# Designing a nanobody against a bacterial acyl carrier domain

The target is a bacterial protein containing a phosphopantetheine-binding acyl carrier protein (ACP) domain.

Target sequence: MTQTTYTAANISRIIKNYIIQEFMYDRVATDLTIDTLLIEEGIIDSMGIFRLITFLEEQFGFTIKPEEVVLESFETITAITGLVKTHLT

The binder is a nanobody, numbered sequentially along its chain rather than by an antibody convention.

Starting sequence: EVQLAESGGGLVEPGGSLRLSCAASGRDIGDGLLGWGRQAPGKQRELVATILPGGLETYVDSVKGRFTISRDNAKNTVYLQMNSLKPEDTAVYYCNAITRISVGRYEESWGQGTQVTVSS

Folding the sequences together gives this model.
């Protein structure tokens, strides 16, 4: 049975694991936190944001709108988690 | 399927300007992540400018302040304004688009390229 309600902690963990796997595979990820500035620190670029969107849509079963694809929605895992939660409630 | 056609390349003297255009056909690119890459002889292709669907522009340091990416969704077109051109900017410039096919599925497309040569 698929859980239809995610907690913020579950969402954040899923996103963090994906980021480590896809964008930090050649780095030590010891300092990645939910408030790490992903774009400023070079962990994810604009192409990475778009690939992340694909992952989120598949993982959580929603469609992100073009107007939601802005810097403030994707700058931290906390921000991304918030975006996901708005689509799940 | 998205098809991309670049134009506007050519030979220009150092300090000159060029405006590249990239016309898309097949599908609307309004929800796409658009960009320009370049490949100099003997080097790997590098992405130099991108623009997100929400309008955020990014640039590599070597072109920041000199190049400007823009999009015109009504014309299904993306542009690269290149100012203060240097010999180091000599490359084939490629248009790039990542667009949505369906939920969770994306298509990445590159054009055939347009040559930019900066030389006296």
């Amino acid at each position: 049975m698929t859980q239809t309600t995610y907690t913020a902690a579950n969402i954040s963990r899923i996103i963090k694991n994906y980021i480590i796997q896809e964008f930090m595979y050649d780095r030590v990820a010891t300092d990645l936190t939910i408030d790490t500035l992903l774009i400023e620190e070079g962990i994810i670029d604009s192409m990475g944001i778009f690939r992340l969107i694909t992952f989120l849509e598949e993982q959580f079963g929603f469609t992100i709108k073009p107007e939601e694809v802005v810097l403030e929605s994707f700058e931290t895992i906390t921000a991304i988690t918030g975006l996901v939660k708005t689509h799940l409630t | 399927e998205v098809q991309l056609a670049e134009s506007g390349g050519g030979l220009v003297e150092p300090g000159g300007s060029l405006r590249l255009s990239c016309a898309a056909s097949g599908r609307d690119i309004g929800d796409g992540l658009l960009g320009w890459g370049r490949q100099a002889p003997g080097k790997q292709r590098e992405l130099v400018a991108t623009i997100l669907p929400g309008g955020l522009e990014t640039y590599v340091d070597s072109v920041k302040g000199r190049f400007t990416i823009s999009r015109d969704n009504a014309k299904n077109t993306v542009y690269l304004q290149m100012n203060s051109l240097k010999p180091e900017d000599t490359a084939v410039y490629y248009c790039n688009a990542i667009t949505r096919i369906s939920v969770g599925r994306y298509e990445e497309s590159w054009g055939q390229g347009t040559q930019v040569t900066v030389s006296s």

The site on the target includes helical residues S46, M47, I49, F50, I53, T54, E57, E58, P66 and L71, and loop residues G61 to I64, V69 and V70. All structures here are modelled, so every effect on binding is a prediction, not a measurement.

Each candidate makes changes to the current lead, initially the starting design, and is compared with it.

## 1. T58→G

Predicted binding after T58→G in CDR2 is worse than that of the current lead. The threonine only grazes target S46, and the candidate has no reliable bound structure. So faint a contact does not explain the loss. T58 stays.

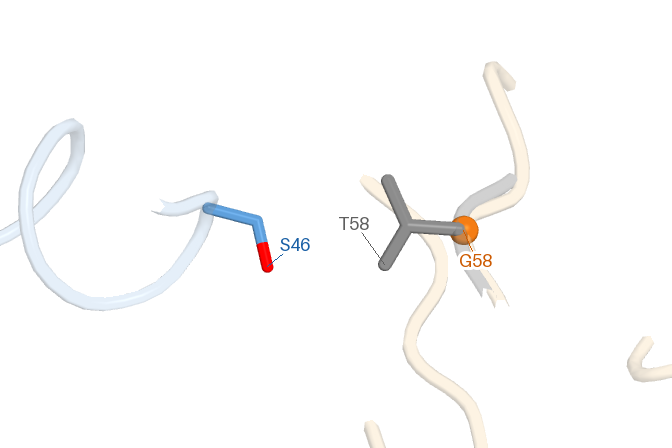
T58→G laid onto the earlier pose near target S46, with the old side chain gray, the new residue orange and the target blue. Dashes in these pictures mark polar contacts in a single prediction; some don't hold up in repeat predictions, and the text doesn't count them.

## 2. L33→F and T50→L

Comparing L33→F plus T50→L with the current lead, the predicted advantage goes to the lead. In CDR1, L33 rests against target S46, M47 and F50; in CDR2, T50 hydrogen-bonds to target S46. The candidate cannot be placed with confidence. Leucine lacks threonine's hydroxyl, a plausible cost, but either change could be responsible. Neither is kept.

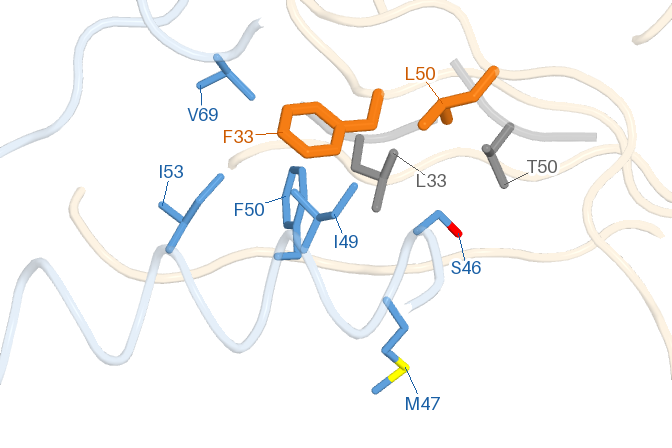
L33→F and T50→L with target S46, M47, I49, F50, I53 and V69.

## 3. L33→F and I98→L

With L33→F and I98→L, the binder likely ranks above the current lead. F33 keeps target F50 and exchanges S46 and M47 for I53 and V69, a more uniformly hydrophobic setting that should suit an aromatic ring. In CDR3, L98 meets target M47 and F50, as isoleucine did. Binder T58 also gains packing and a hydrogen bond with target S46.

The two changes share the credit and both carry forward. Since F33 can be accommodated, suspicion in candidate 2 shifts toward T50→L.

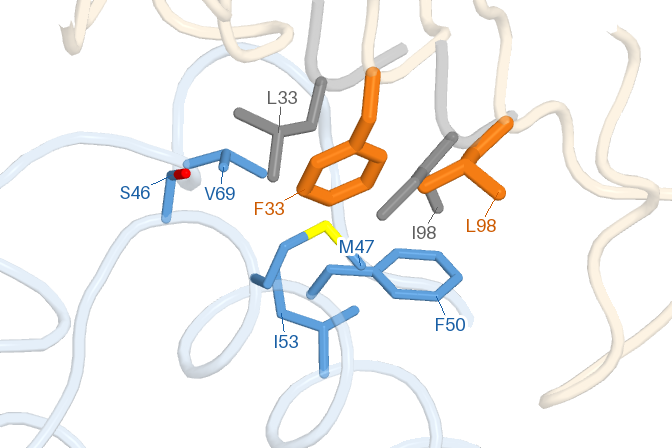
L33→F and I98→L with target S46, M47, F50, I53 and V69.

## 4. L98→V

Binding after L98→V is predicted to be far worse than that of the current lead. L98 lies against target M47 and F50, whereas the valine version yields no dependable complex. Valine is a carbon shorter than leucine or isoleucine and may not reach this hydrophobic patch. L98 remains.

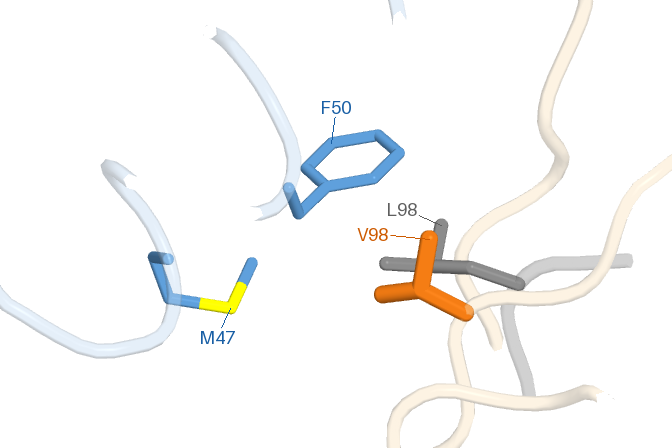
L98→V with target M47 and F50.

## 5. R100→Y

Between R100→Y and the current lead, the prediction strongly favors the lead. This CDR3 arginine forms a salt bridge with target E57, packs against T63 and hydrogen-bonds to the I64 backbone. With tyrosine, the binding mode is uncertain. A neutral ring cannot form the salt bridge and probably lacks the flexibility to serve these partners together. R100 is retained.

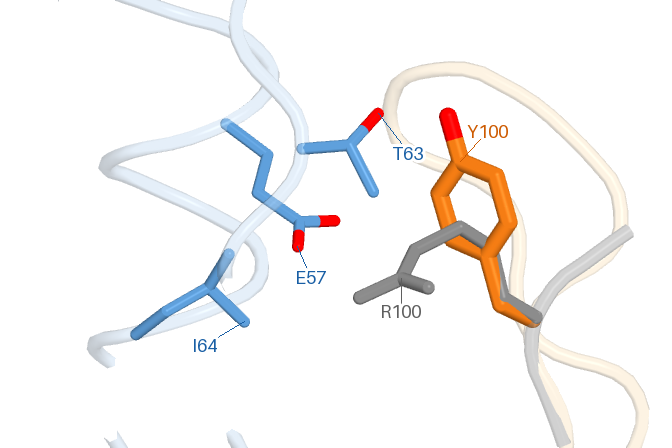
R100→Y laid onto the earlier pose, with target E57, T63 and I64.

## 6. L56→I and V103→I

Carrying L56→I and V103→I, the binder is expected to outrank the current lead. In CDR2, L56 merely brushes target I49, while I56 settles against V70 and L71. In CDR3, the longer I103 keeps valine's contact with target E57 and adds G61. Binder F33 loses target V69, but better packing at the edges of the site may outweigh that. Both changes enter the lead, their separate effects unresolved.

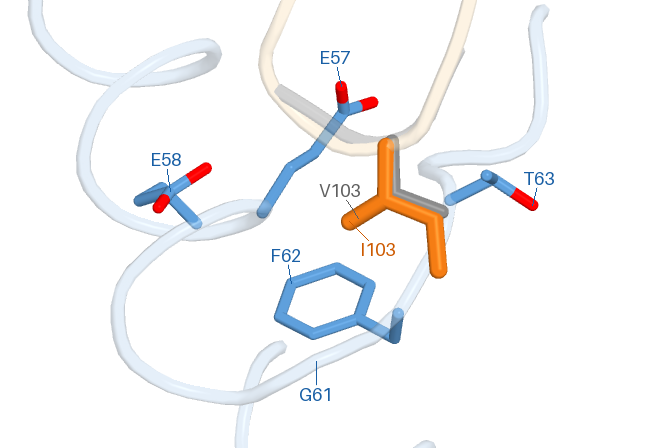
V103→I with target E57, E58, G61, F62 and T63.

## 7. P53→K and G54→F

Modelled binding after P53→K and G54→F is much worse than that of the current lead. In CDR2, P53 packs against target P66 and V69, and G54 makes backbone-to-backbone hydrogen bonds with the same residues. No convincing pose emerges for the candidate. Lysine could loosen the loop and bring charge to a nonpolar patch, while phenylalanine could obstruct the backbone pairing. Both are dropped.

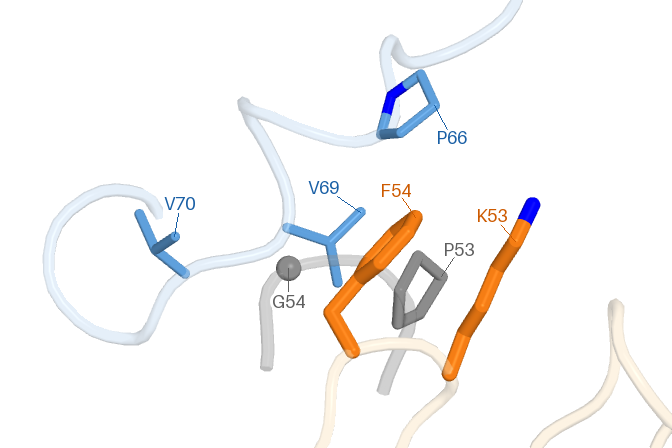
P53→K and G54→F with target P66, V69 and V70.

## 8. G54→W and L98→I

Set against G54→W with L98→I, the current lead has a large predicted advantage. In the lead, G54 pairs with the target backbone and L98 contacts target F50; the candidate's placement is unresolved. Isoleucine occupied position 98 in the starting design, so the bulky tryptophan is the likelier culprit, though this pair cannot prove it. The lead is unchanged.

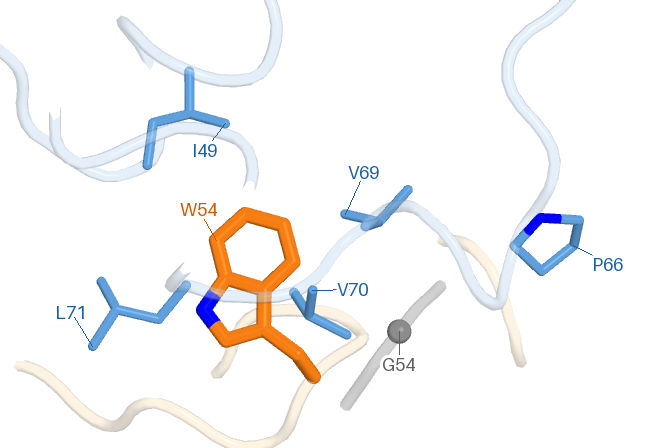
G54→W with target I49, P66, V69, V70 and L71.

## 9. G54→P

With G54→P, the binder likely ranks far below the current lead. Glycine's hydrogen bonds to target P66 and V69 give way to no trustworthy pose. Proline has no backbone NH to donate and restricts the loop's shape. Together with the phenylalanine and tryptophan candidates, this suggests that close backbone pairing needs glycine's small size and freedom. G54 stays.

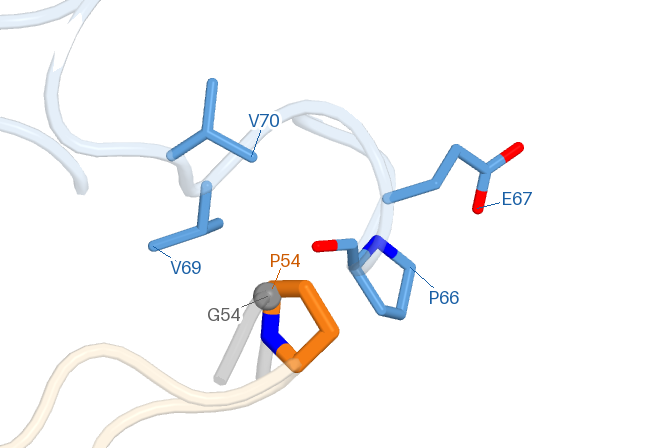
G54→P with target P66, E67, V69 and V70.

## 10. F33→M and G104→Q

Computed binding after F33→M and G104→Q falls well short of the current lead's. F33 sits against target F50 and I53, and the backbone of G104 in CDR3 hydrogen-bonds to target E57. The candidate has no well-defined complex. Methionine gives up a rigid packing face, and glutamine may crowd the approach to E57; either could account for the result. Neither is adopted.

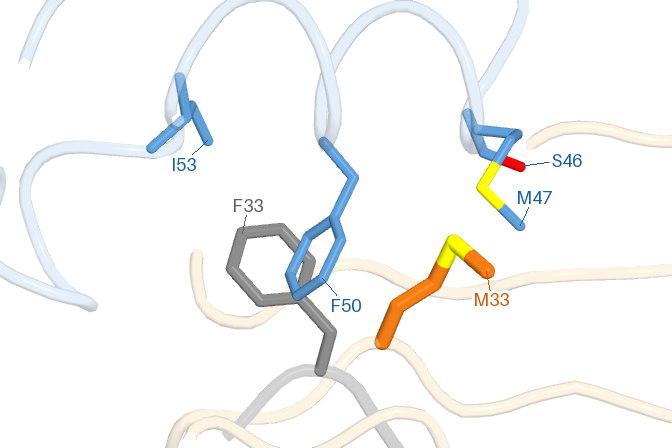
F33→M with target S46, M47, F50 and I53.

## 11. L98→I and R100→A

In the comparison of L98→I plus R100→A with the current lead, predicted binding heavily favors the lead. L98 touches target F50 and R100 engages E57, T63 and I64, but the candidate's contacts cannot be assigned reliably. Alanine removes both charge and reach, a probable cause given candidate 5, although the isoleucine may contribute. Both are discarded.

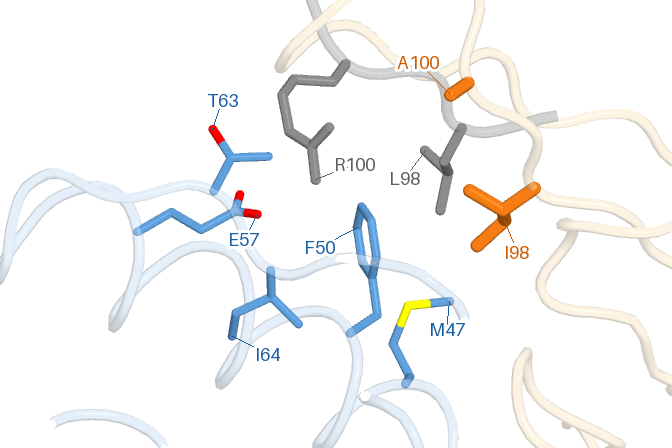
L98→I and R100→A with target M47, F50, E57, T63 and I64.

## 12. Y106→R

With Y106→R, the binder is expected to rank far beneath the current lead. This CDR3 tyrosine lies across target F50, T54 and E57 and hydrogen-bonds to E57. Arginine gives no credible bound arrangement. Although it could in principle pair with the glutamate, it probably cannot replace the ring's packing along the helix. Y106 remains.

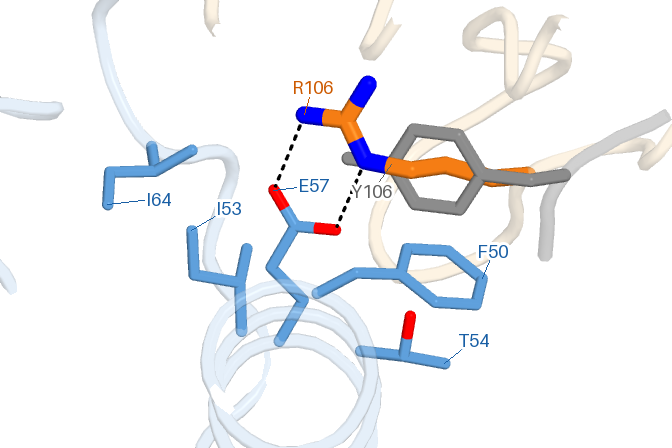
Y106→R with target F50, I53, T54, E57 and I64.

## 13. L52→S and G104→A

Binding after L52→S and G104→A is predicted to be far poorer than the current lead's. L52 in CDR2 covers target I49 and V69, while G104 bonds to target E57 through its backbone. The candidate's position on the target is uncertain. Small, polar serine would leave hydrophobic surface uncovered, and even a methyl group at 104 might disturb the loop. The effects cannot be separated, and neither change is kept.

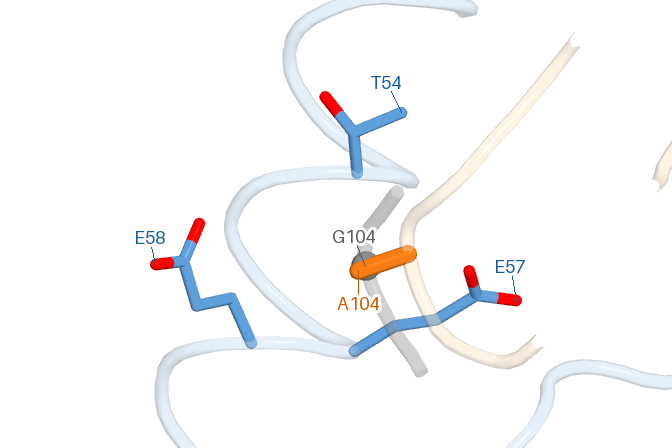
G104→A with target T54, E57 and E58.

## 14. T58→G

Weighing T58→G against the current lead, the predicted advantage goes to the candidate. T58 by now packs against and hydrogen-bonds to target S46, which G58 scarcely reaches. However, framework residue L47 of the binder gains contact with target M47, perhaps because the nanobody seats itself differently.

The same change ranked worse in candidate 1, so its effect appears to depend on the surrounding residues; the contacts do not fully explain the reversal. G58 joins the lead.

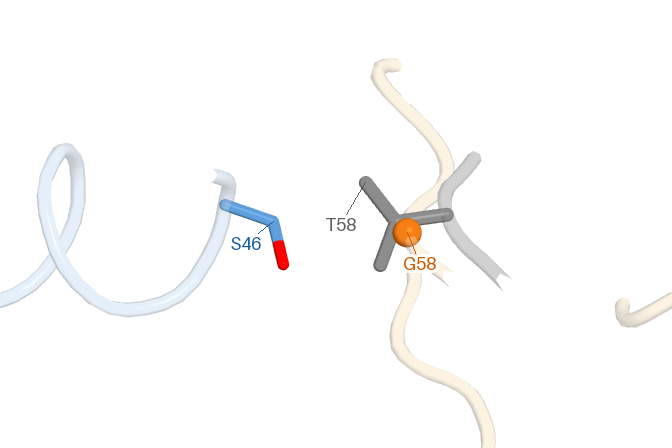
T58→G with target S46.

## 15. I103→L and Y106→S

With I103→L and Y106→S, the binder likely ranks far below the current lead. I103 contacts target E57 and G61, and Y106 spans target F50, T54 and E57. Modelling leaves the candidate's pose in doubt. Serine retains a hydroxyl but lacks the ring and its reach, consistent with candidate 12, though the reshaped side chain at 103 may also matter. The lead stands.

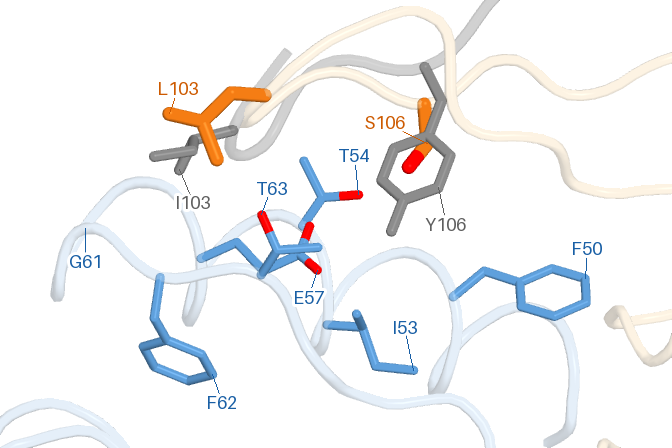
I103→L and Y106→S with target F50, I53, T54, E57, G61, F62 and T63.

## 16. I56→L

Predicted binding after I56→L is much worse than that of the current lead. I56 packs against target I49, V70 and L71, whereas leucine only skims I49. A new contact between binder D31 and target P66 does not compensate. The two side chains are isomers, so shape probably decides: isoleucine branches nearer the backbone and seems to fit this patch better. This supports a role for L56→I in candidate 6, and I56 stays.

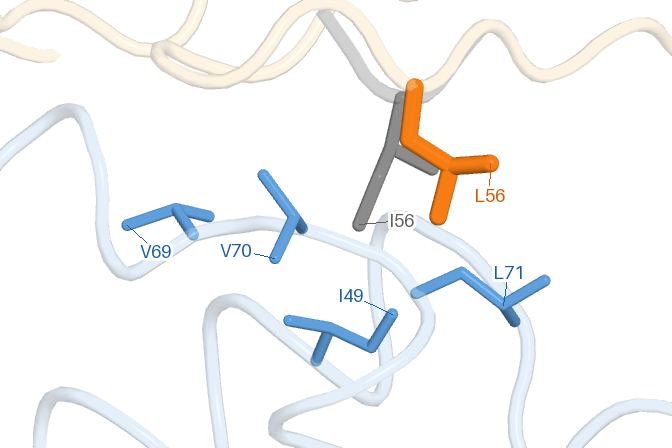
I56→L with target I49, V69, V70 and L71.

## 17. T50→L and R100→K

For T50→L with R100→K versus the current lead, the computed advantage lies heavily with the lead. Binder T50 hydrogen-bonds to target S46 and touches M47, while R100 links target E57, T63 and I64. The candidate finds no secure pose. Lysine keeps the charge but lacks arginine's broad hydrogen-bonding group, and leucine again removes the hydroxyl. Either may be at fault, and neither is carried forward.

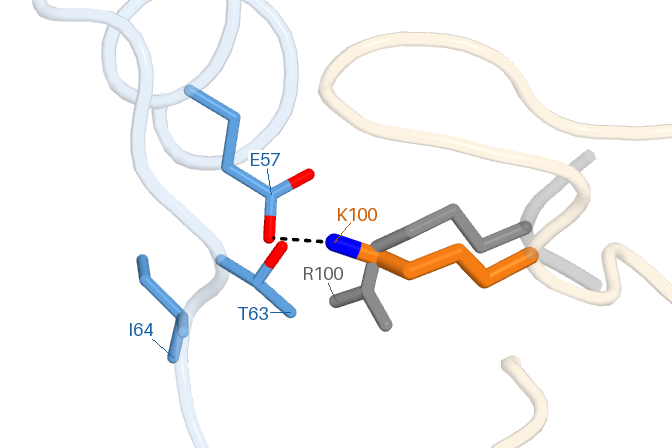
R100→K with target E57, T63 and I64.

## The resulting design

The best design is candidate 14, which combines L33→F, L56→I, T58→G, I98→L and V103→I. It is predicted to bind far better than the starting nanobody, with a confidently modelled interface.

Final sequence: EVQLAESGGGLVEPGGSLRLSCAASGRDIGDGFLGWGRQAPGKQRELVATILPGGIEGYVDSVKGRFTISRDNAKNTVYLQMNSLKPEDTAVYYCNALTRISIGRYEESWGQGTQVTVSS

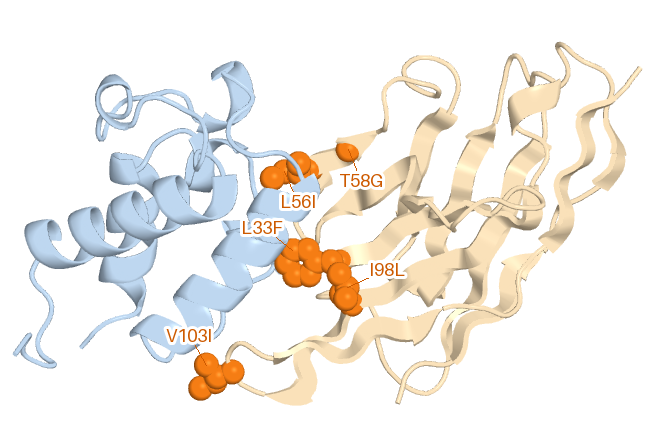
The whole final complex, with the target pale blue, the binder pale orange and side chains that differ from the start as orange spheres.

## What this target wants from a binder

The predictions favor well-fitted hydrophobic side chains around target F50: binder F33, L98 and Y106. Along the neighboring target patch of I49, P66, V69, V70 and L71, they favor binder L52, P53 and I56, with G54 allowing backbone pairing.

Polar contacts center on two target residues. E57 takes a salt bridge from binder R100 and hydrogen bonds from Y106 and the G104 backbone, with I103 packed alongside. S46 pairs with binder T50. Nearby, G58 is favored only in the later design, where binder L47 meets target M47.

The single changes argue against proline at binder position 54, leucine at 56, valine at 98, tyrosine at 100 and arginine at 106. Paired changes suggest, less firmly, avoiding bulk at 54 and 104 and keeping the hydroxyl at 50. In these models, hydrophobicity alone is not enough: side-chain length and branching matter too.